# Mutating a nanobody against a YjcQ family protein

The target is a YjcQ family protein from Bacillota: MNRKRAMYALLREIERGNEPTFKDFGLTNEMFGEIVELAMNEKLIADAIVKRAGCGNKVIYVILSNAKITMRGLDYLEENSALKKAYKGVKEIISWIH

The starting nanobody is: QVQLQESGGGLVQAGGSLRLSCAASGTISSFFATGWYRQAPGKEREFVATIITGGYTNYADSVKGRFTISRDNAKNTVYLQMNSLKPEDTAVYYCAVGDNYLGEKSLRADYWGQGTQVTVSS

Predicted starting complex, target first:
């Protein structure tokens, strides 16, 4: 899985006001949660929720309904603007990142 | 392409019970989340209960301990058992499915049912 492309797709869809799912990315909940957590830790997005629980501290669910792109997230999109022409939208994420 | 049909609503006295059913035309287990929402007259639609892949459940605080969501994949049906009903539970109840988590902070489902009226008299 191409993590740079996955991050770009995540940020672009949040910037557009959409709520992509782990299935849109062809990822497990765990892998999708890791990408969302990385985006939050790098301050590229805010107000996403990644719920973890149990002995393995596994991802239970991800909520993006209140997620917002930050100024750093907008800078990330601009710094990677070459990906804009390559990224075709949510229906093409799987083929683009795998 | 998925059609959802609720049933089991009706009029019941306070303290009574009802069991709502939501039958799906598609495979309900293919969705990450299945939930129940309700809408009283003049109010916004609100979250009631959710069940996700793996069996995790969550409930609105107002119904915890009284309502139970379950899923029967063999019958392709989701249930809401409603016990100790109160007049405040009066609403149209909707089932919903989606690949987003369906909860209090997430009202975005892929498919919605038509709704079934529940009326609780005092």
């Amino acid at each position: 899985m191409n993590r740079k492309r996955a991050m770009y797709a995540l940020l672009r869809e949040i910037e557009r006001g959409n709520e992509p799912t782990f299935k849109d990315f062809g990822l497990t909940n765990e892998m999708f949660g890791e990408i969302v957590e990385l985006a939050m830790n790098e301050k590229l997005i805010a107000d996403a929720i990644v719920k973890r629980a149990g002995c393995g501290n596994k991802v239970i669910y991800v909520i993006l309904s209140n997620a917002k792109i930050t100024m750093r997230g907008l800078d990330y999109l601009e710094e990677n603007s070459a990906l804009k022409k390559a990224y075709k939208g949510v229906k093409e994420i799987i083929s683009w990142i795998h | 392409q998925v059609q959802l049909q609720e049933s089991g609503g009706g009029l019941v006295q306070a303290g009574g019970s009802l069991r709502l059913s939501c039958a799906a035309s598609g495979t309900i287990s293919s969705f990450f989340a299945t939930g129940w929402y309700r809408q009283a007259p003049g109010k916004e639609r609100e979250f009631v209960a959710t069940i996700i892949t793996g069996g995790y459940t969550n409930y609105a605080d107002s119904v915890k301990g009284r309502f139970t969501i379950s899923r029967d994949n063999a019958k392709n049906t989701v249930y809401l058992q409603m016990n100790s009903l109160k007049p405040e539970d009066t609403a149209v109840y909707y089932c919903a499915v989606g690949d987003n988590y369906l909860g209090e902070k997430s009202l975005r489902a892929d498919y919605w049912g038509q709704g079934t009226q529940v009326t609780v008299s005092s």

The site spans the target's helical residues Phe22, Lys23 and Asn29, strand residues including Ile60, Tyr61 and Ile63, and loop residues Glu19, Thr21 and Ser65. The nanobody meets it with its three binding loops, CDR1, CDR2 and CDR3. Numbering is sequential along each chain, not by an antibody scheme.

All structures and binding changes here come from computer prediction, not from experiments. Each candidate mutates the best nanobody so far, called the template, and is compared with it.

## Candidate 1: G54N

What does a polar side chain do in place of this CDR2 glycine?

Result: Predicted binding is about the same, so the template stays. Gly54 has no consistent contact, and Asn54 only grazes the target's Ile60.

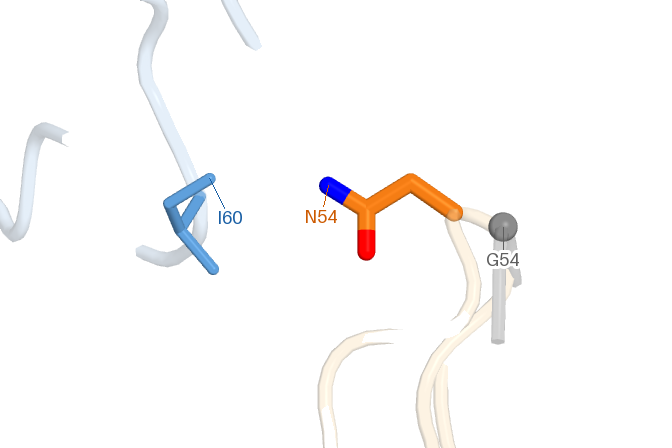
G54N near the target's Ile60, with the old side chain gray, the new one orange and target residues blue. Dashes in these pictures mark polar contacts in a single prediction; the text follows the consensus of the predictions, so the two can differ.

## Candidate 2: I52P and Y101L

How do proline in CDR2 and leucine in CDR3 fare together?

Result: The pair is predicted to weaken binding. In the template, Ile52 rests against the target's Ile60, and Tyr101 against its Tyr61 and Ile63. The candidate cannot be placed reliably, and either mutation could be responsible.

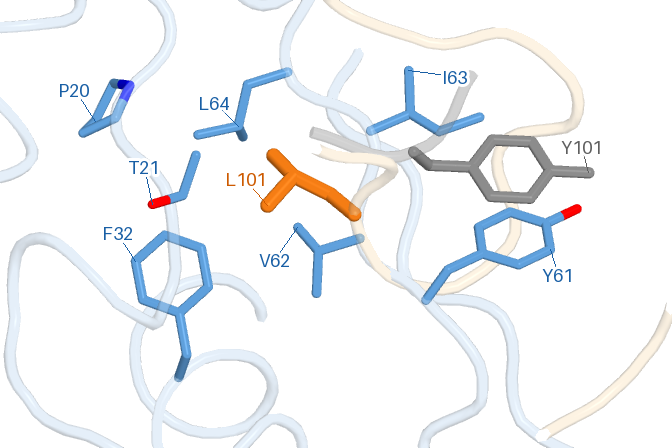
Y101L overlaid on the earlier pose, near target residues including Tyr61, Val62 and Ile63.

## Candidate 3: Y56F and Y101S

What if one tyrosine becomes phenylalanine and another serine?

Result: Predicted binding is reduced. Tyr56 in CDR2 lies against the target's Ile60 and Tyr61. Phenylalanine keeps that ring, whereas serine removes the ring at 101, but without a dependable pose their effects cannot be separated.

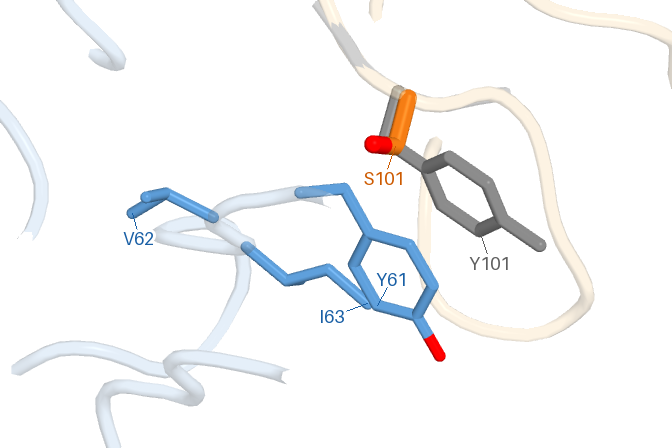
Y101S overlaid on the earlier pose, with the target's Tyr61, Val62 and Ile63.

## Candidate 4: I52N and Y56L

How does CDR2 respond to asparagine and leucine?

Result: These mutations are expected to reduce affinity. Both original residues cover the target's Ile60, so added polarity or the missing ring may suit that hydrophobic spot poorly. No clear pose emerges.

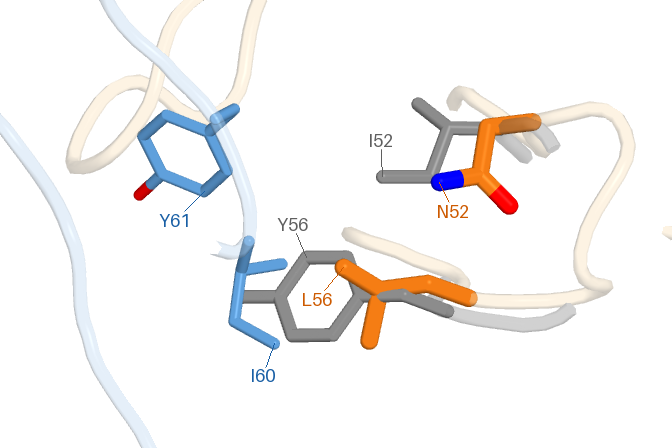
Y56L and I52N overlaid on the earlier pose, with the target's Ile60 and Tyr61.

## Candidate 5: Y101W

What happens with a larger aromatic in CDR3?

Result: Tryptophan is predicted to impair binding, and its placement is uncertain. Tyrosine's fit against the target's Tyr61 and Ile63 seems to depend on more than being aromatic.

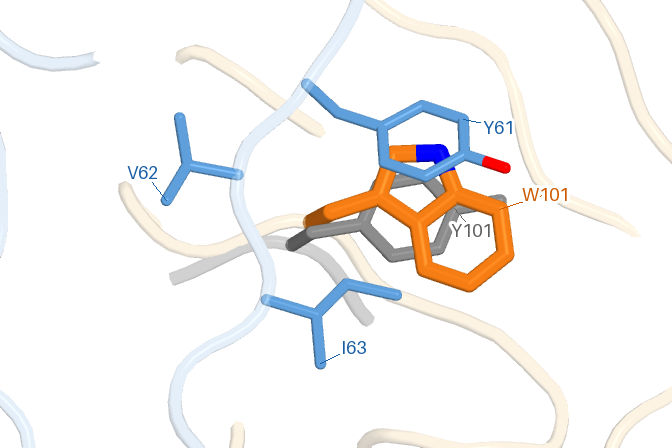
Y101W with the target's Tyr61, Val62 and Ile63.

## Candidate 6: F32V

What does valine do at this CDR1 position?

Result: F32V is predicted to diminish binding. The nanobody's Phe32 nestles against the target's Phe22, Asn29 and Tyr61, linking helix and strand. Valine probably cannot fill that space, though its pose is unresolved.

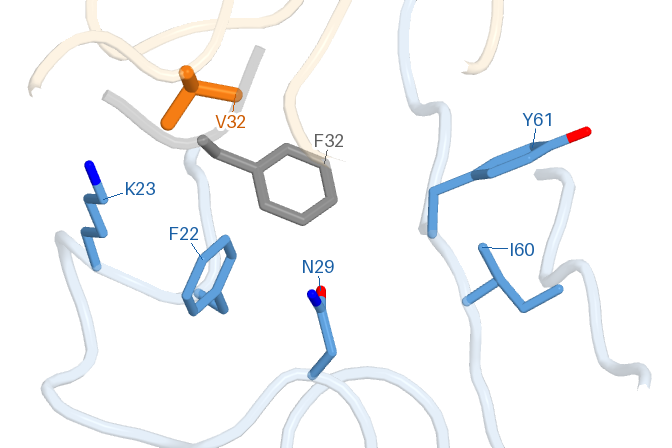
F32V among target residues including Phe22, Asn29 and Tyr61.

## Candidate 7: F31L

And leucine at the neighboring CDR1 position?

Result: Predicted binding is reduced, with no trustworthy pose. Phe31 only brushes the target's Lys23, so contacts do not explain the loss.

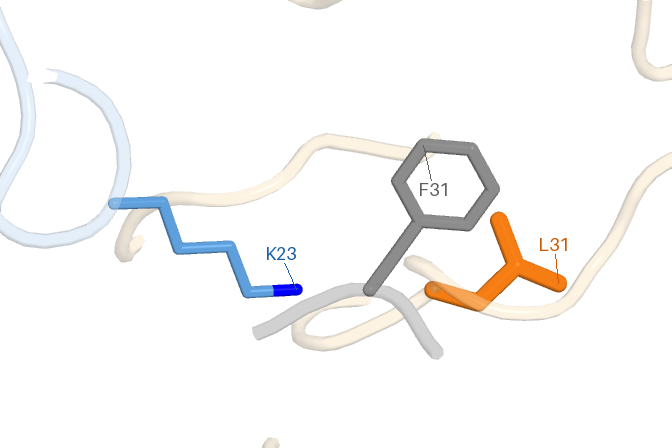
F31L overlaid on the earlier pose, beside the target's Lys23.

## Candidate 8: N100R

What does a positive charge do in CDR3?

Result: N100R is predicted to strengthen binding and becomes the template. Asn100 only skims the target's Glu19, Pro20 and Thr21. Arg100 lies along Glu19 and Thr21, hydrogen-bonds to the Glu19 backbone and forms a salt bridge with its side chain. Length and charge both appear to suit this acidic spot.

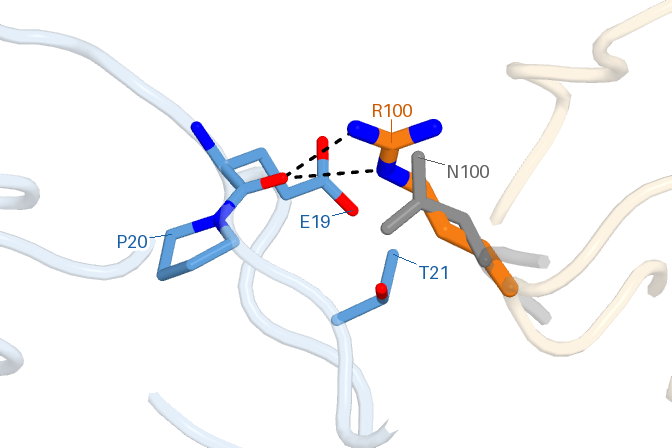
N100R with the target's Glu19, Pro20 and Thr21.

## Candidate 9: D99R and R100D

What if two adjacent CDR3 charges trade places?

Result: The swap is predicted to weaken binding sharply. Asp99 sits against the target's Thr21 and forms a salt bridge with its Lys23, while Arg100 pairs with its Glu19. Reversal would bring like charges together at both spots, a plausible cause, although no reliable pose confirms it.

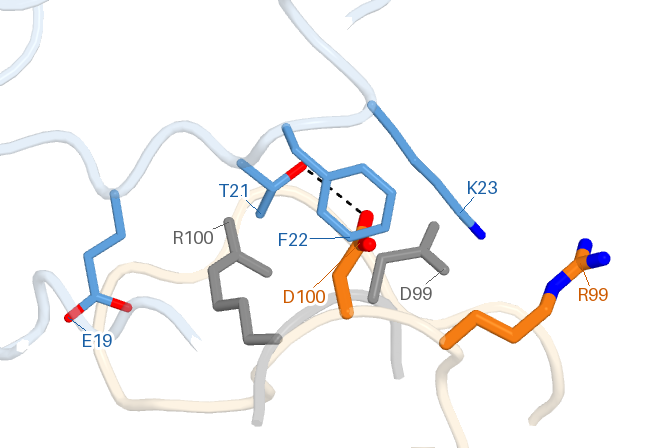
R100D and D99R with the target's Glu19, Thr21, Phe22 and Lys23.

## Candidate 10: R100G

What happens with no side chain at 100?

Result: Glycine is expected to reduce affinity greatly, and the pose becomes uncertain. It cannot reproduce arginine's contacts with the target's Glu19 and Thr21, and may also loosen the loop.

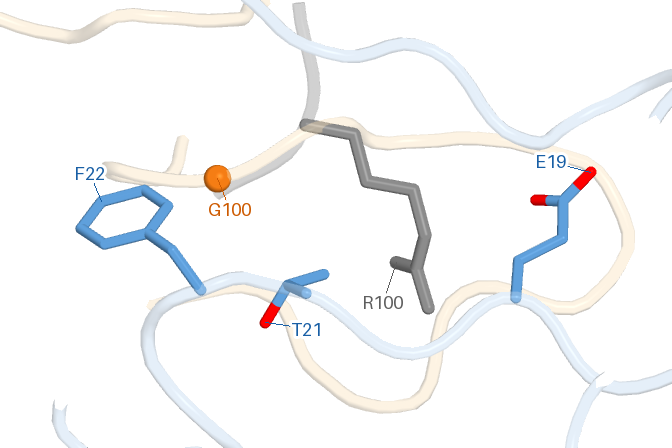
R100G with the target's Glu19, Thr21 and Phe22.

## Candidate 11: Y56R

How does arginine fare in CDR2?

Result: Predicted binding is much reduced, with no settled pose. A flexible, charged side chain is probably a poor substitute for the flat ring covering the target's Ile60 and Tyr61.

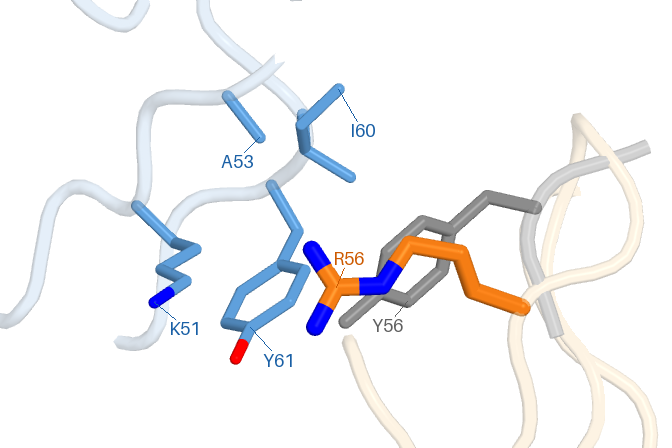
Y56R with the target's Lys51, Ala53, Ile60 and Tyr61.

## Candidate 12: F32L

What about leucine at 32?

Result: F32L is predicted to impair binding. Like valine, leucine is hydrophobic but yields no dependable pose, suggesting that the target's Phe22, Asn29 and Tyr61 favor phenylalanine's broad ring.

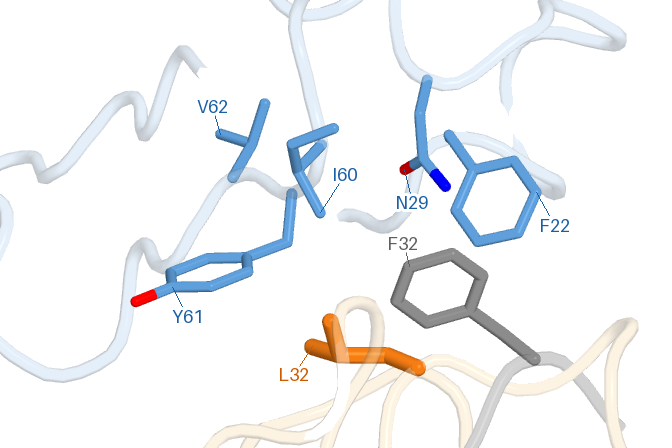
F32L among target residues including Phe22, Asn29 and Tyr61.

## Candidate 13: N58D and G103H

What comes of aspartate in CDR2 with histidine in CDR3?

Result: Together they are predicted to boost binding, and both join the template. Position 58 has no steady contact before or after. His103 reaches the target's Ile63 where glycine had no lasting contact, while the nanobody's Lys105 loses a backbone hydrogen bond to the target's Ser65. The new packing may explain the gain, but neither mutation is tested alone.

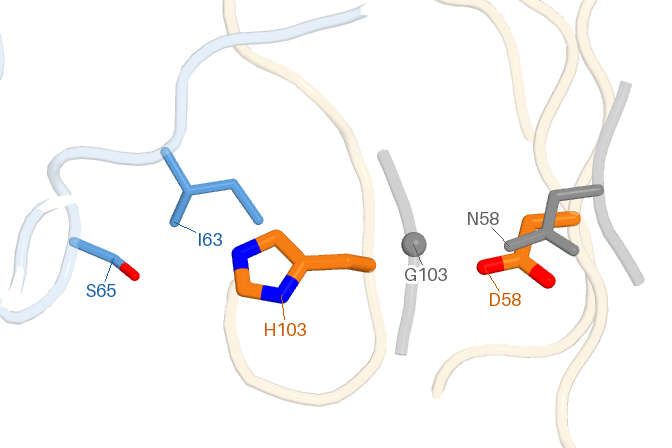
G103H and N58D, with the target's Ile63 and Ser65.

## Candidate 14: Y101D

How does an acidic residue behave at 101?

Result: Aspartate is predicted to diminish binding severely, and the candidate cannot be positioned with confidence. A short, charged group seems ill matched to the target's Tyr61 and Ile63.

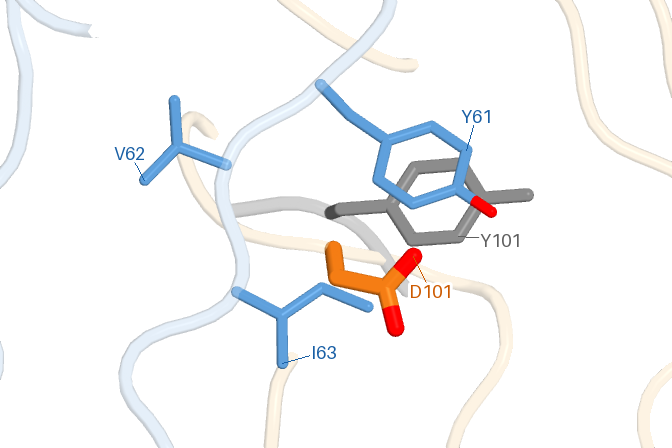
Y101D with the target's Tyr61, Val62 and Ile63.

## Candidate 15: L102F

What does phenylalanine do at this CDR3 position?

Result: L102F is expected to enhance affinity and enters the template. Neither leucine nor phenylalanine touches the target consistently, but neighboring His103 gains a hydrogen bond to the target's Ser65. The effect may be indirect, through the shape of the loop.

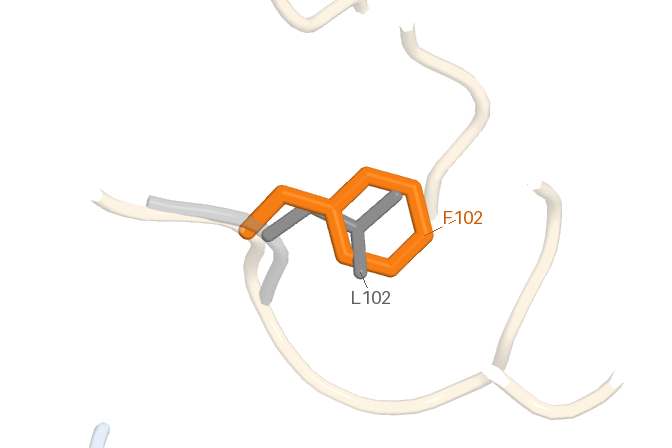
L102F, with no target residue close enough to be drawn.

## Candidate 16: Y101N

What about a neutral amide at 101?

Result: Predicted binding is greatly reduced. Asn101 still meets the target's Tyr61 but no longer its Ile63. The nanobody's Asp99 also loses contact with the target's Thr21, His103 its hydrogen bond to Ser65, and Arg108 a salt bridge that it makes with Glu19 in this template. Tyrosine may therefore brace much of CDR3.

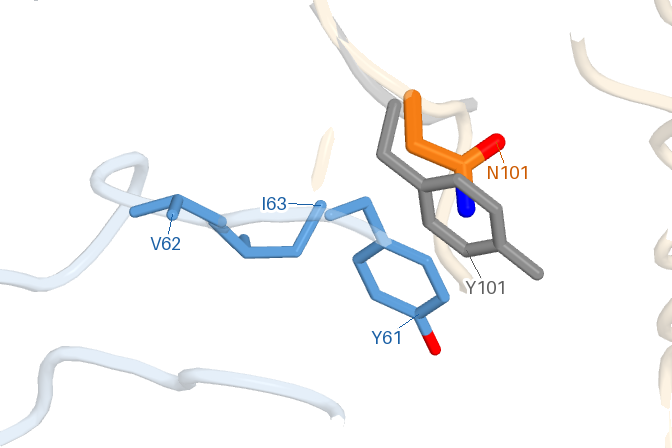
Y101N with the target's Tyr61, Val62 and Ile63.

## Candidate 17: R100H and R108H

What if two CDR3 arginines become histidines?

Result: The combination is predicted to weaken binding substantially. By now Arg108, rather than Arg100, supplies the salt bridge to the target's Glu19. His100 preserves the backbone hydrogen bond to Glu19 and the packing against Glu19 and Thr21, but the shorter, mostly neutral His108 loses touch with the target. That points to position 108, without isolating it.

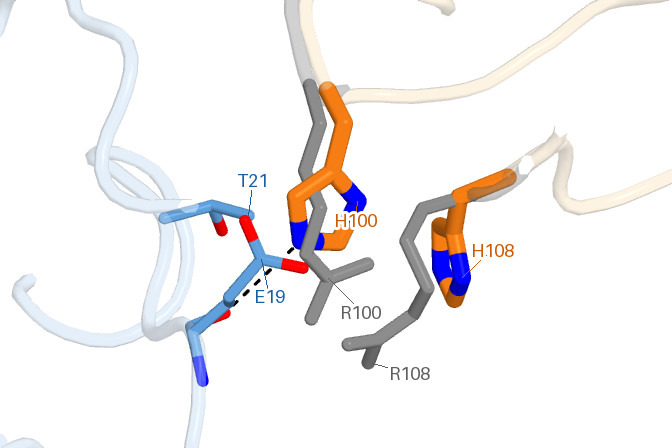
R100H and R108H with the target's Glu19 and Thr21.

## Candidate 18: H103N

How does asparagine compare with histidine at 103?

Result: H103N is predicted to impair binding strongly. His103 leans on the target's Ile63 and hydrogen-bonds to its Ser65, while Asn103 does neither. Polarity alone seems insufficient without the ring's reach and surface.

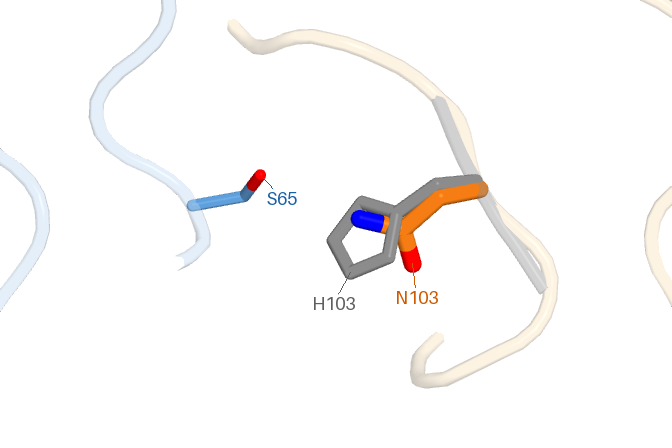
H103N near the target's Ser65, with the old nanobody overlaid on the new pose.

## Candidate 19: Y101S

What does serine at 101 do on its own?

Result: Serine is expected to reduce affinity considerably. It keeps contact with the target's Tyr61 but not its Ile63, and the nanobody's His103 loses its hydrogen bond to the target's Ser65. A hydroxyl apparently cannot stand in for the whole tyrosine.

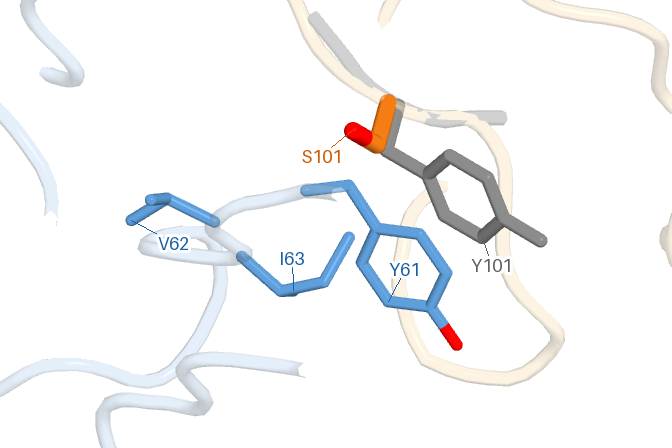
Y101S with the target's Tyr61, Val62 and Ile63.

## The resulting nanobody

The best design is candidate 15, carrying N58D, N100R, L102F and G103H: QVQLQESGGGLVQAGGSLRLSCAASGTISSFFATGWYRQAPGKEREFVATIITGGYTDYADSVKGRFTISRDNAKNTVYLQMNSLKPEDTAVYYCAVGDRYFHEKSLRADYWGQGTQVTVSS

Its predicted binding is much improved over the start, although the modelled interface is only moderately confident.

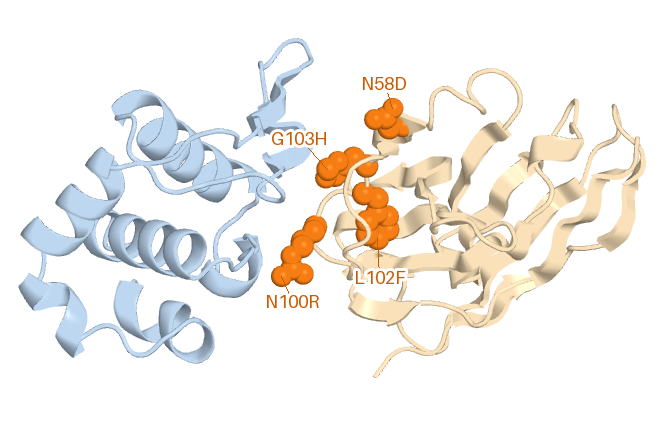
The final complex, with the target pale blue, the nanobody pale orange and the mutated side chains as orange spheres.

## What this target wants from a binder

The predictions favor aromatic rings around the target's Tyr61. The nanobody's Phe32 connects it with Phe22 and Asn29, Tyr56 covers it along with Ile60, and Tyr101 spans it and Ile63. The nanobody's Ile52 adds hydrophobic cover at Ile60, though it is never mutated alone.

They also favor complementary charges: Asp99 facing the target's Lys23, and Arg108 facing its Glu19, with Arg100 lying along Glu19 and Thr21. At 103, histidine offers both packing against the target's Ile63 and a hydrogen bond to its Ser65. Phe31 and Phe102 are preferred over leucine despite little or no direct contact, while the contribution of Asp58 remains unknown.

The changes to avoid, by these predictions, are smaller aliphatic residues at 32, arginine at 56, swapped charges at 99 and 100, glycine at 100, histidines at both 100 and 108, and asparagine at 103. At 101, neither small polar residues nor the larger tryptophan matches tyrosine.